Mutating a nanobody against a Nocardioides acetyltransferase

The target was an acetyltransferase (GNAT) family protein from Nocardioides, possibly a single domain of it.

Target sequence: MLVELATHENSAHAVQASTEAWRRMLAHPAVVVLIAYVGEQPVGYVSGIRQLNLWVGEDIFAMDDLYVRAKARDRGIGGRLMAALAEFAAESDLLVTWGVREDNDAGHRFYRRLGATLRTKIVASWQPHAYRAYLDARS

Starting nanobody, numbered sequentially along the chain: EVQLVESGGGLVQAGGSLRLSCVASGISKGSKMMAWYRQPPGNERDWVATIWLEFTSYADSVKGRFTVSRDNAKNTLYLQMNSLEPEDTATYYCWDYKHRIWGQGTLVTVSS

Predicted structure:
């Protein structure tokens, strides 16, 4: 059994961000990272943040990333990571939400097998330079 | 009401050891995921260690020196701190993930 709880730090090798960026992120008590190992080798992880969702009116778990190394992919590691996440979420009955790219067909099939509902929506962002320009034009 | 009470902090020389305790009461009794955080003087709070079910995890800066454990019968979370360094000087807090509650903290000062 090799699903290890690393609700916080793992080595920078297992993730993309710098060591300092990871220290800052893991300092937030709502951040959870679960890491899967085969022996002592990390082979995948799932990460996210427990946060209040104003639309739902209660906490949810916003899953940020699910990753499995290519060499480990056909061994059910993704399913085991999602099972561990579900066990964590069940302690507080958390809704678990995440995004998936429209062109990620394999991901869509995997998540539907878990019983997840997939919906398309447009996601907007408003960069600081743009909203500052908007404010300047109004004055 | 106070749900988490830390104790065991104090002044210790570098290389020394301390054992911190966090007693859970009320709604925090039986919480499965608990953690230790610390806040060095004048700095942001950092994660130290987490325990969930039988699993434990540690920040790189404390691996091999600190051990988190718990006694479910006493609703108490422990942090055994060995080979203490001046950089370990901080107020140490326990955290209940389920109920999102902090303890009040216990100060650890490590002198060179």
């Amino acid at each position: 059994m090799l699903v290890e709880l690393a609700t916080h730090e793992n080595s920078a090798h297992a993730v993309q961000a710098s060591t300092e960026a990871w220290r800052r992120m893991l300092a937030h008590p709502a951040v959870v990272v679960l890491i899967a190992y085969v022996g002592e080798q990390p082979v995948g992880y799932v990460s996210g943040i427990r946060q209040l969702n104003l639309w739902v009116g209660e906490d949810i778990f916003a899953m940020d990333d699910l990753y499995v190394r290519a060499k480990a992919r056909d061994r059910g590691i993704g399913g085991r990571l999602m099972a561990a996440l579900a066990e964590f979420a069940a302690e507080s009955d958390l809704l678990v939400t995440w995004g998936v790219r429209e062109d990620n067909d394999a991901g869509h099939r995997f998540y539907r097998r878990l019983g997840a509902t997939l919906r398309t929506k447009i996601v907007a962002s408003w960069q600081p330079h743009a909203y500052r320009a908007y404010l300047d034009a109004r004055s | 009401e106070v749900q988490l009470v830390e104790s065991g902090g104090g002044l210790v020389q570098a290389g020394g050891s301390l054992r911190l305790s966090c007693v859970a009461s009320g709604i925090s009794k039986g919480s499965k995921m608990m953690a230790w955080y610390r806040q060095p003087p004048g700095n942001e709070r950092d994660w130290v260690a987490t325990i969930w079910l039988e699993f434990t995890s540690y920040a790189d800066s404390v691996k091999g020196r600190f051990t988190v454990s718990r006694d479910n019968a006493k609703n108490t979370l422990y942090l055994q701190m060995n080979s203490l360094e001046p950089e370990d000087t901080a107020t140490y807090y326990c955290w209940d993930y389920k109920h999102r509650i902090w303890g009040q903290g216990t100060l650890v000062t490590v002198s060179s």

All structures, and every verdict on whether a mutation strengthened, weakened or maintained binding, were computed rather than measured.

1. Y97S, in CDR3, was predicted to impair binding severely. Tyr97 had only grazed the target's Pro29, Val31 and Arg50, yet with serine there the nanobody could not be placed reliably. Such light contacts did not explain the loss, although the ring may have supplied bulk that supported the loop. The starting nanobody remained the working design.

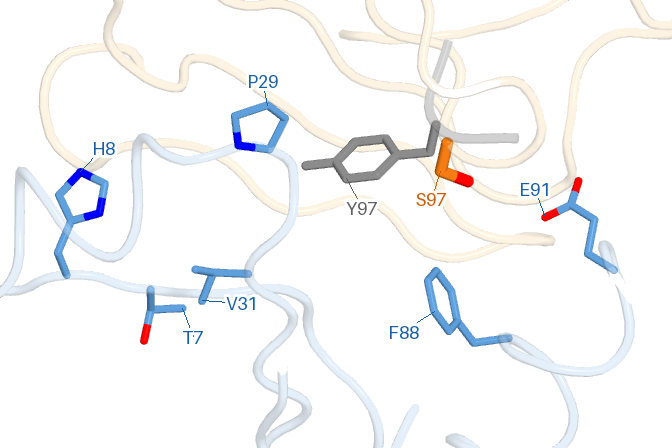
Y97S with target Pro29, Val31, Phe88 and Glu91, showing the old side chain in gray, the new one in orange and the target's residues in blue. Each close-up shows one of several predicted models, with close polar atoms joined by dashes; the text follows the consensus of the predictions, so the two can differ.

2. F55I, in CDR2, was expected to hurt badly. Phe55 had rested against the target's Val3, and the variant had no dependable docking position. Isoleucine is also hydrophobic, but it branches close to the backbone, a shape this loop may have accommodated poorly. Phe55 stayed.

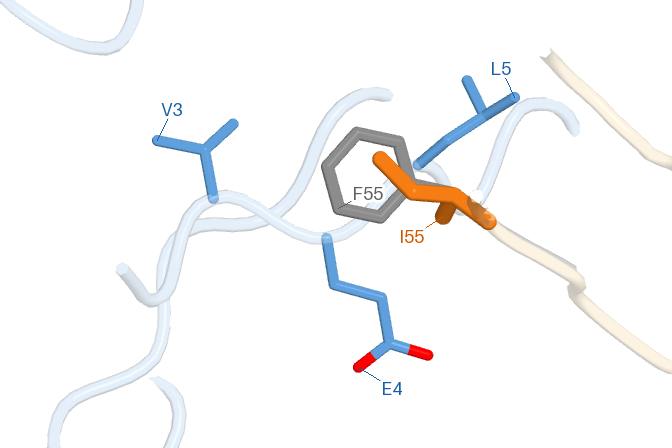
F55I laid onto the earlier design's pose, with target Val3, Glu4 and Leu5.

3. S57W, also in CDR2, was predicted to impair binding sharply. Ser57 had just brushed the target's Leu5, and tryptophan left the binding arrangement uncertain. There was plausibly too little room for an indole ring beside this end of the target chain. The mutation was dropped.

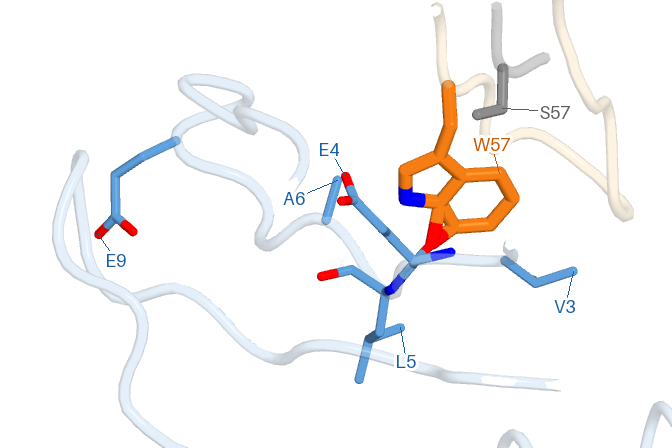
S57W with target Val3, Glu4, Leu5, Ala6 and Glu9.

4. Y97T/K98Y/R100M was expected to hurt. In CDR3, Tyr97 had made only faint contacts, Lys98 had skimmed the target's Arg50, Glu91 and Ser92, and Arg100 had formed a salt bridge with target Asp59. The variant lost a ring at 97 and both positive charges, and no trustworthy complex emerged. No single mutation could be blamed, and none was kept.

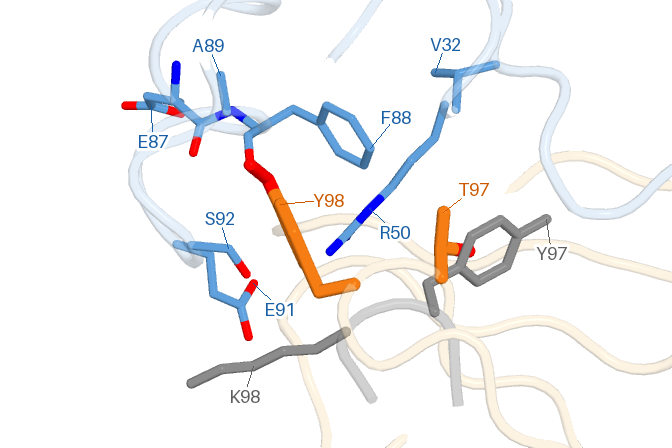
Y97T and K98Y with target Val32, Arg50, Phe88, Glu91 and Ser92.

5. R100F was predicted to improve binding. Despite its salt bridge with target Asp59, Arg100 had pressed its positive charge close to that of target Arg50. Phe100 lay against the target's Ala30 and Arg50 instead, and the nanobody's Lys32 gained a backbone hydrogen bond to target Glu91. Relief from repulsion, together with nonpolar contact, probably outweighed the lost salt bridge. This variant became the working design.

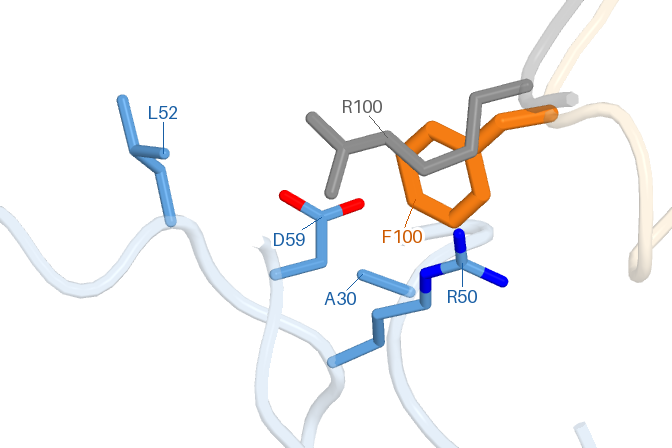
R100F with target Ala30, Arg50, Leu52 and Asp59.

6. S28K, in CDR1, was expected to leave binding about the same. Neither serine nor lysine made lasting contact with the target, so the added charge apparently had no partner to attract or repel. The working design kept Ser28.

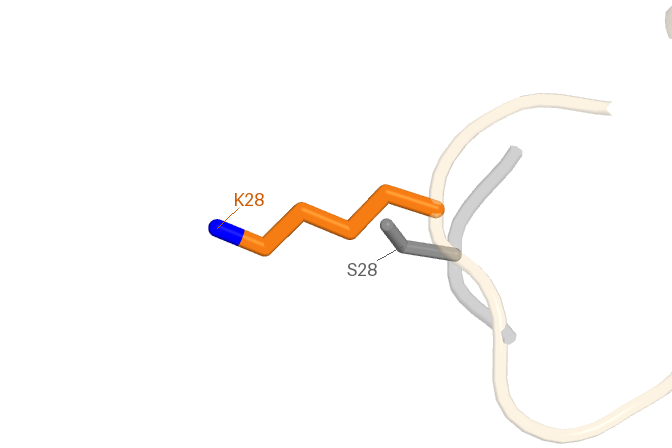
S28K, with no target residue close enough to be drawn.

7. G30S/F55S/F100M was expected to help. In CDR1, Gly30 had grazed target Glu91, while in CDR2, Phe55 had by now settled against target Glu4 and Leu5. Neither serine held a steady contact. Met100 preserved the phenylalanine's contacts with target Ala30 and Arg50, and the nanobody's Lys32 gained a salt bridge with target Glu87. The credit could not be divided, but a ring was evidently dispensable at both 55 and 100. All three mutations were carried forward.

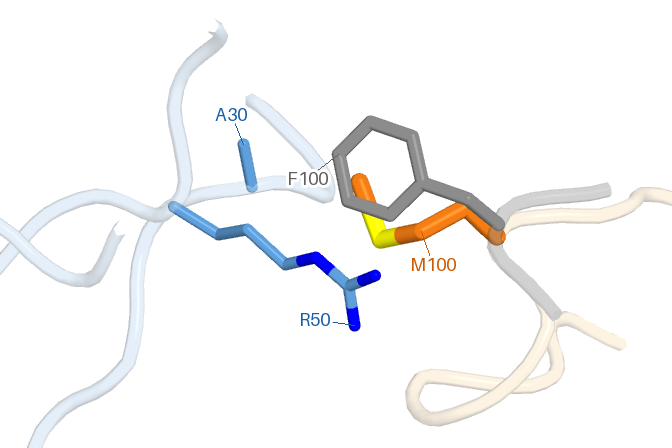
F100M with target Ala30 and Arg50.

8. W95N/Y97F/K98I, all in CDR3, was predicted to impair binding greatly. Asn95 still touched target Pro29 but lacked the tryptophan's hydrogen bond to its backbone. Phe97 kept the tyrosine's hold on target Val32, Phe88 and Arg50 and also reached Met1 and Leu94. Ile98 stayed against target Glu91 but lost the lysine's backbone hydrogen bond to target Arg50. The nanobody shifted, its Ser31 bonding to target Glu91 and its Met100 meeting target Pro29. These gains may not have repaid the lost hydrogen bonds, and the variant was discarded.

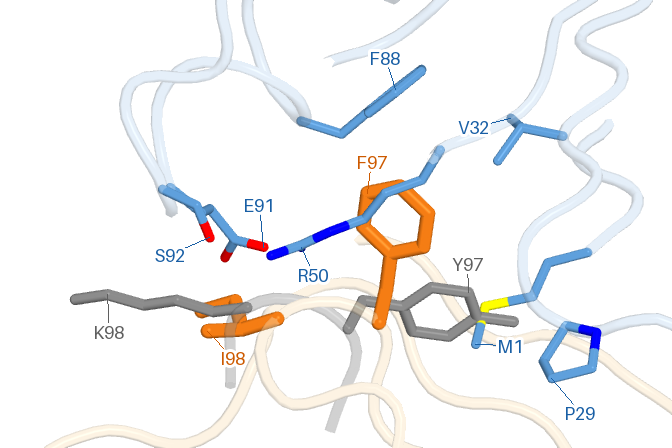
Y97F and K98I with target Met1, Pro29, Val32, Arg50, Phe88 and Glu91.

9. Y97M was predicted to improve binding. Tyr97 had leaned on the target's Val32 and Phe88, whereas Met97 nestled among Ala30, Arg50 and Phe88, retaining the backbone hydrogen bond to Arg50. As the nanobody shifted, its Ser31 formed a hydrogen bond with target Glu91 and its Trp52 reached target Phe88. Its Lys32 lost the salt bridge with target Glu87, and its Met100 left target Ala30. Methionine probably offered nonpolar bulk, which serine and threonine lacked, with more flexibility than a ring. Met97 entered the working design.

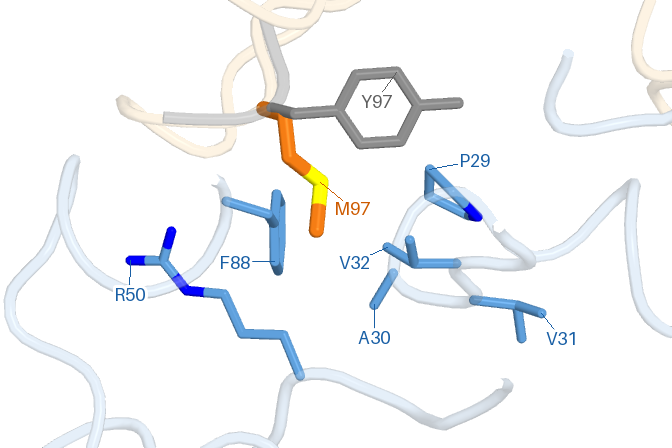
Y97M with target Pro29, Ala30, Val32, Arg50 and Phe88.

10. S30K/S55I/M100Y was expected to hurt considerably. Lys30, like the serine, only skimmed target Glu91. Ile55 made a new contact with target Val3, and Tyr100 added target Ala30 to the methionine's contact with Arg50. The nanobody's Ser57 and Lys98 gained hydrogen bonds to the target backbone at Glu4 and Glu91, respectively. However, the bonds from its Ser31 to target Glu91 and from its Lys98 backbone to target Arg50 disappeared, and these may have mattered more. The working design stood.

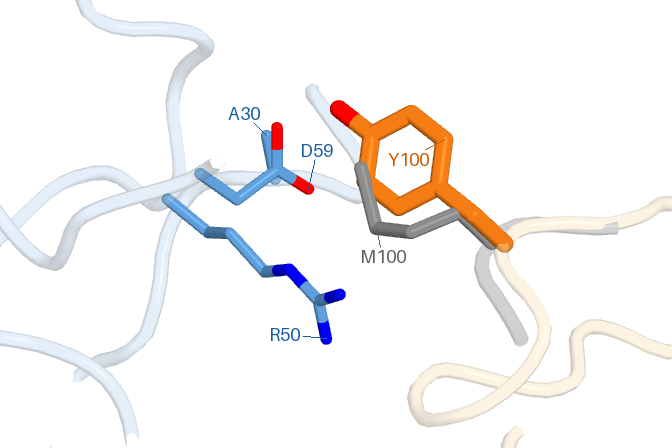
M100Y with target Ala30, Arg50 and Asp59.

11. K32H/T50I/Y58V was predicted to impair binding heavily. In CDR1, Lys32 had lain along target Glu91 and bonded to it through the backbone. In CDR2, Thr50 had touched target Leu2, and Tyr58 had brushed target Val3. The variant could not be docked with any certainty. Losing a long, positive side chain beside a glutamate was one possible cause, but the mutations were not tested separately. All were rejected.

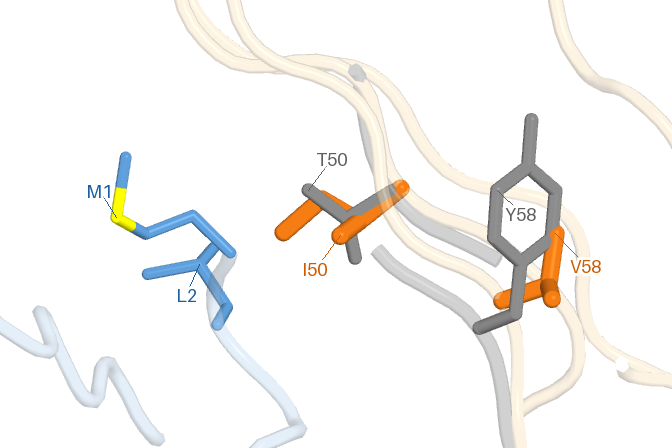
T50I and Y58V laid onto the earlier design's pose, with target Met1 and Leu2.

12. K32Q/S55I/S57N was expected to hurt a great deal. It removed the lysine's charge beside target Glu91, put isoleucine where Ser55 had made no steady contact, and enlarged Ser57, which had touched target Leu2 and hydrogen-bonded to its backbone. No reliable binding position was found. Any of these changes could have been responsible, and the working design was unchanged.

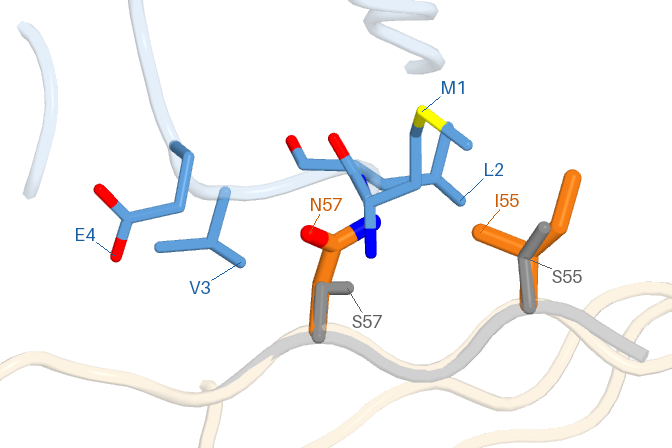
S57N and S55I laid onto the earlier design's pose, with target Met1, Leu2, Val3 and Glu4.

13. M33A/S57T/M97Y was predicted to impair binding. In CDR1, Met33 had covered the target's Val32 and Phe88, whereas alanine scarcely reached Phe88 and Glu91. Thr57 still touched target Leu2 but lost the hydrogen bond. Tyr97 kept target Phe88 and the backbone bond to Arg50 without the methionine's packing against Ala30 and Arg50. The nanobody's Ser31 also let go of target Glu91. Thinner hydrophobic contact and weaker polar anchoring probably both contributed, and nothing was retained.

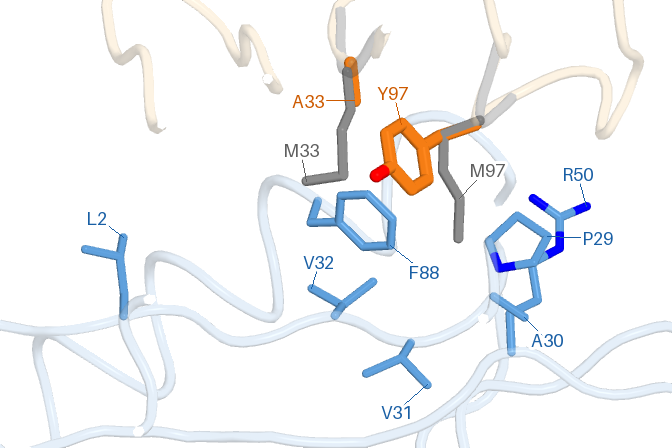
M97Y and M33A with target Ala30, Val32, Arg50 and Phe88.

14. S57R was expected to hurt. Arginine reached the target's Tyr37 but gave up the serine's contact and hydrogen bond with target Leu2, while the nanobody's Met97 stopped packing against target Arg50. As with the other replacements here, a larger side chain seemed less suited to a close approach to the target backbone. Ser57 was kept.

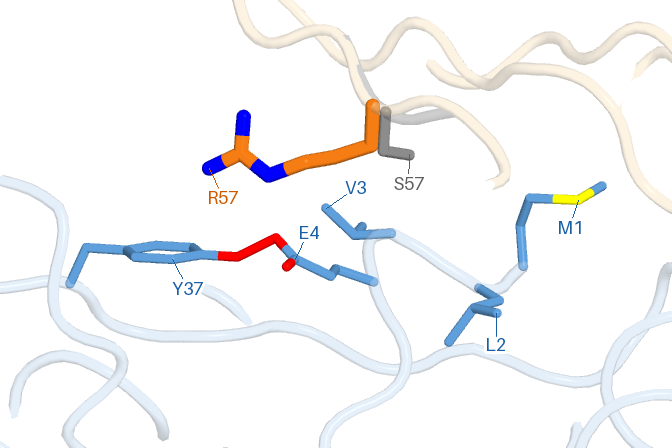
S57R with target Leu2, Val3, Glu4 and Tyr37.

15. W52M, in CDR2, was predicted to impair binding drastically. Trp52 had spanned the target's Leu34 and the helix face bearing Ala84, Glu87 and Phe88. Methionine reached only Phe88. The nanobody's Lys32 regained its salt bridge with target Glu87, but its Ser31 lost the bond to target Glu91. A slender chain apparently could not cover this patch as the broad indole had, so Trp52 stayed.

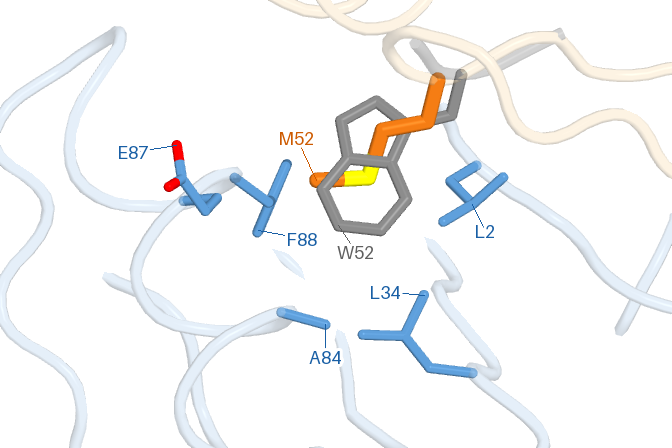
W52M with target Leu34, Ala84, Glu87 and Phe88.

The best design overall was variant 9, which differed from the start by G30S/F55S/Y97M/R100M. It was predicted to bind far better, with a confidently modelled interface.

Final nanobody: EVQLVESGGGLVQAGGSLRLSCVASGISKSSKMMAWYRQPPGNERDWVATIWLESTSYADSVKGRFTVSRDNAKNTLYLQMNSLEPEDTATYYCWDMKHMIWGQGTLVTVSS

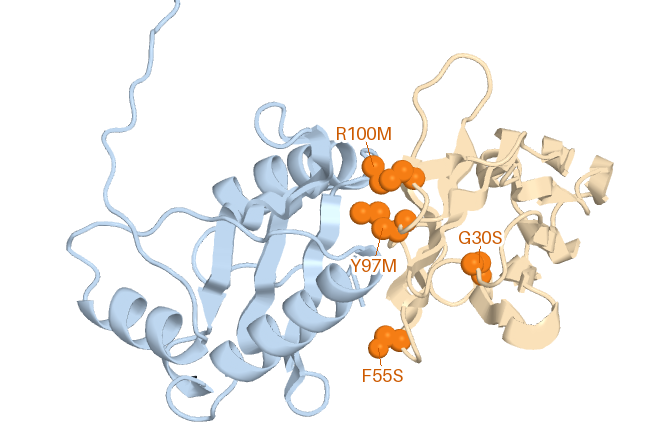
The whole final complex, with the target in pale blue, the nanobody in pale orange and the side chains that differ from the start as orange spheres.

The predictions favored hydrophobic cover around the target's Phe88, supplied by the nanobody's broad Trp52 and flexible Met33 and Met97. Beside target Arg50, they favored an uncharged, nonpolar residue at nanobody position 100, such as methionine or phenylalanine. Polar anchors surrounded this core: nanobody Ser31 and Lys32 at target Glu91, the backbone of nanobody residues 97 and 98 at target Arg50, and a small Ser57 at target Leu2.

The nanobody's Tyr37, Trp95 and Trp102 also gathered around target Pro29. Its Trp47 met target Val3 and Leu26, and its Asp46 and Lys63 paired with target Arg23 and Glu4, respectively, although none of these contacts was tested in isolation.

The predictions disfavored arginine at nanobody position 100, a short polar residue at 97, a smaller side chain at 52 and a larger one at 57. Every variant with isoleucine at 55 also fared poorly, as did the combinations that replaced Lys32 or Lys98. An added contact or salt bridge was no guarantee of better predicted binding when it came at the expense of the hydrophobic core or its anchoring hydrogen bonds.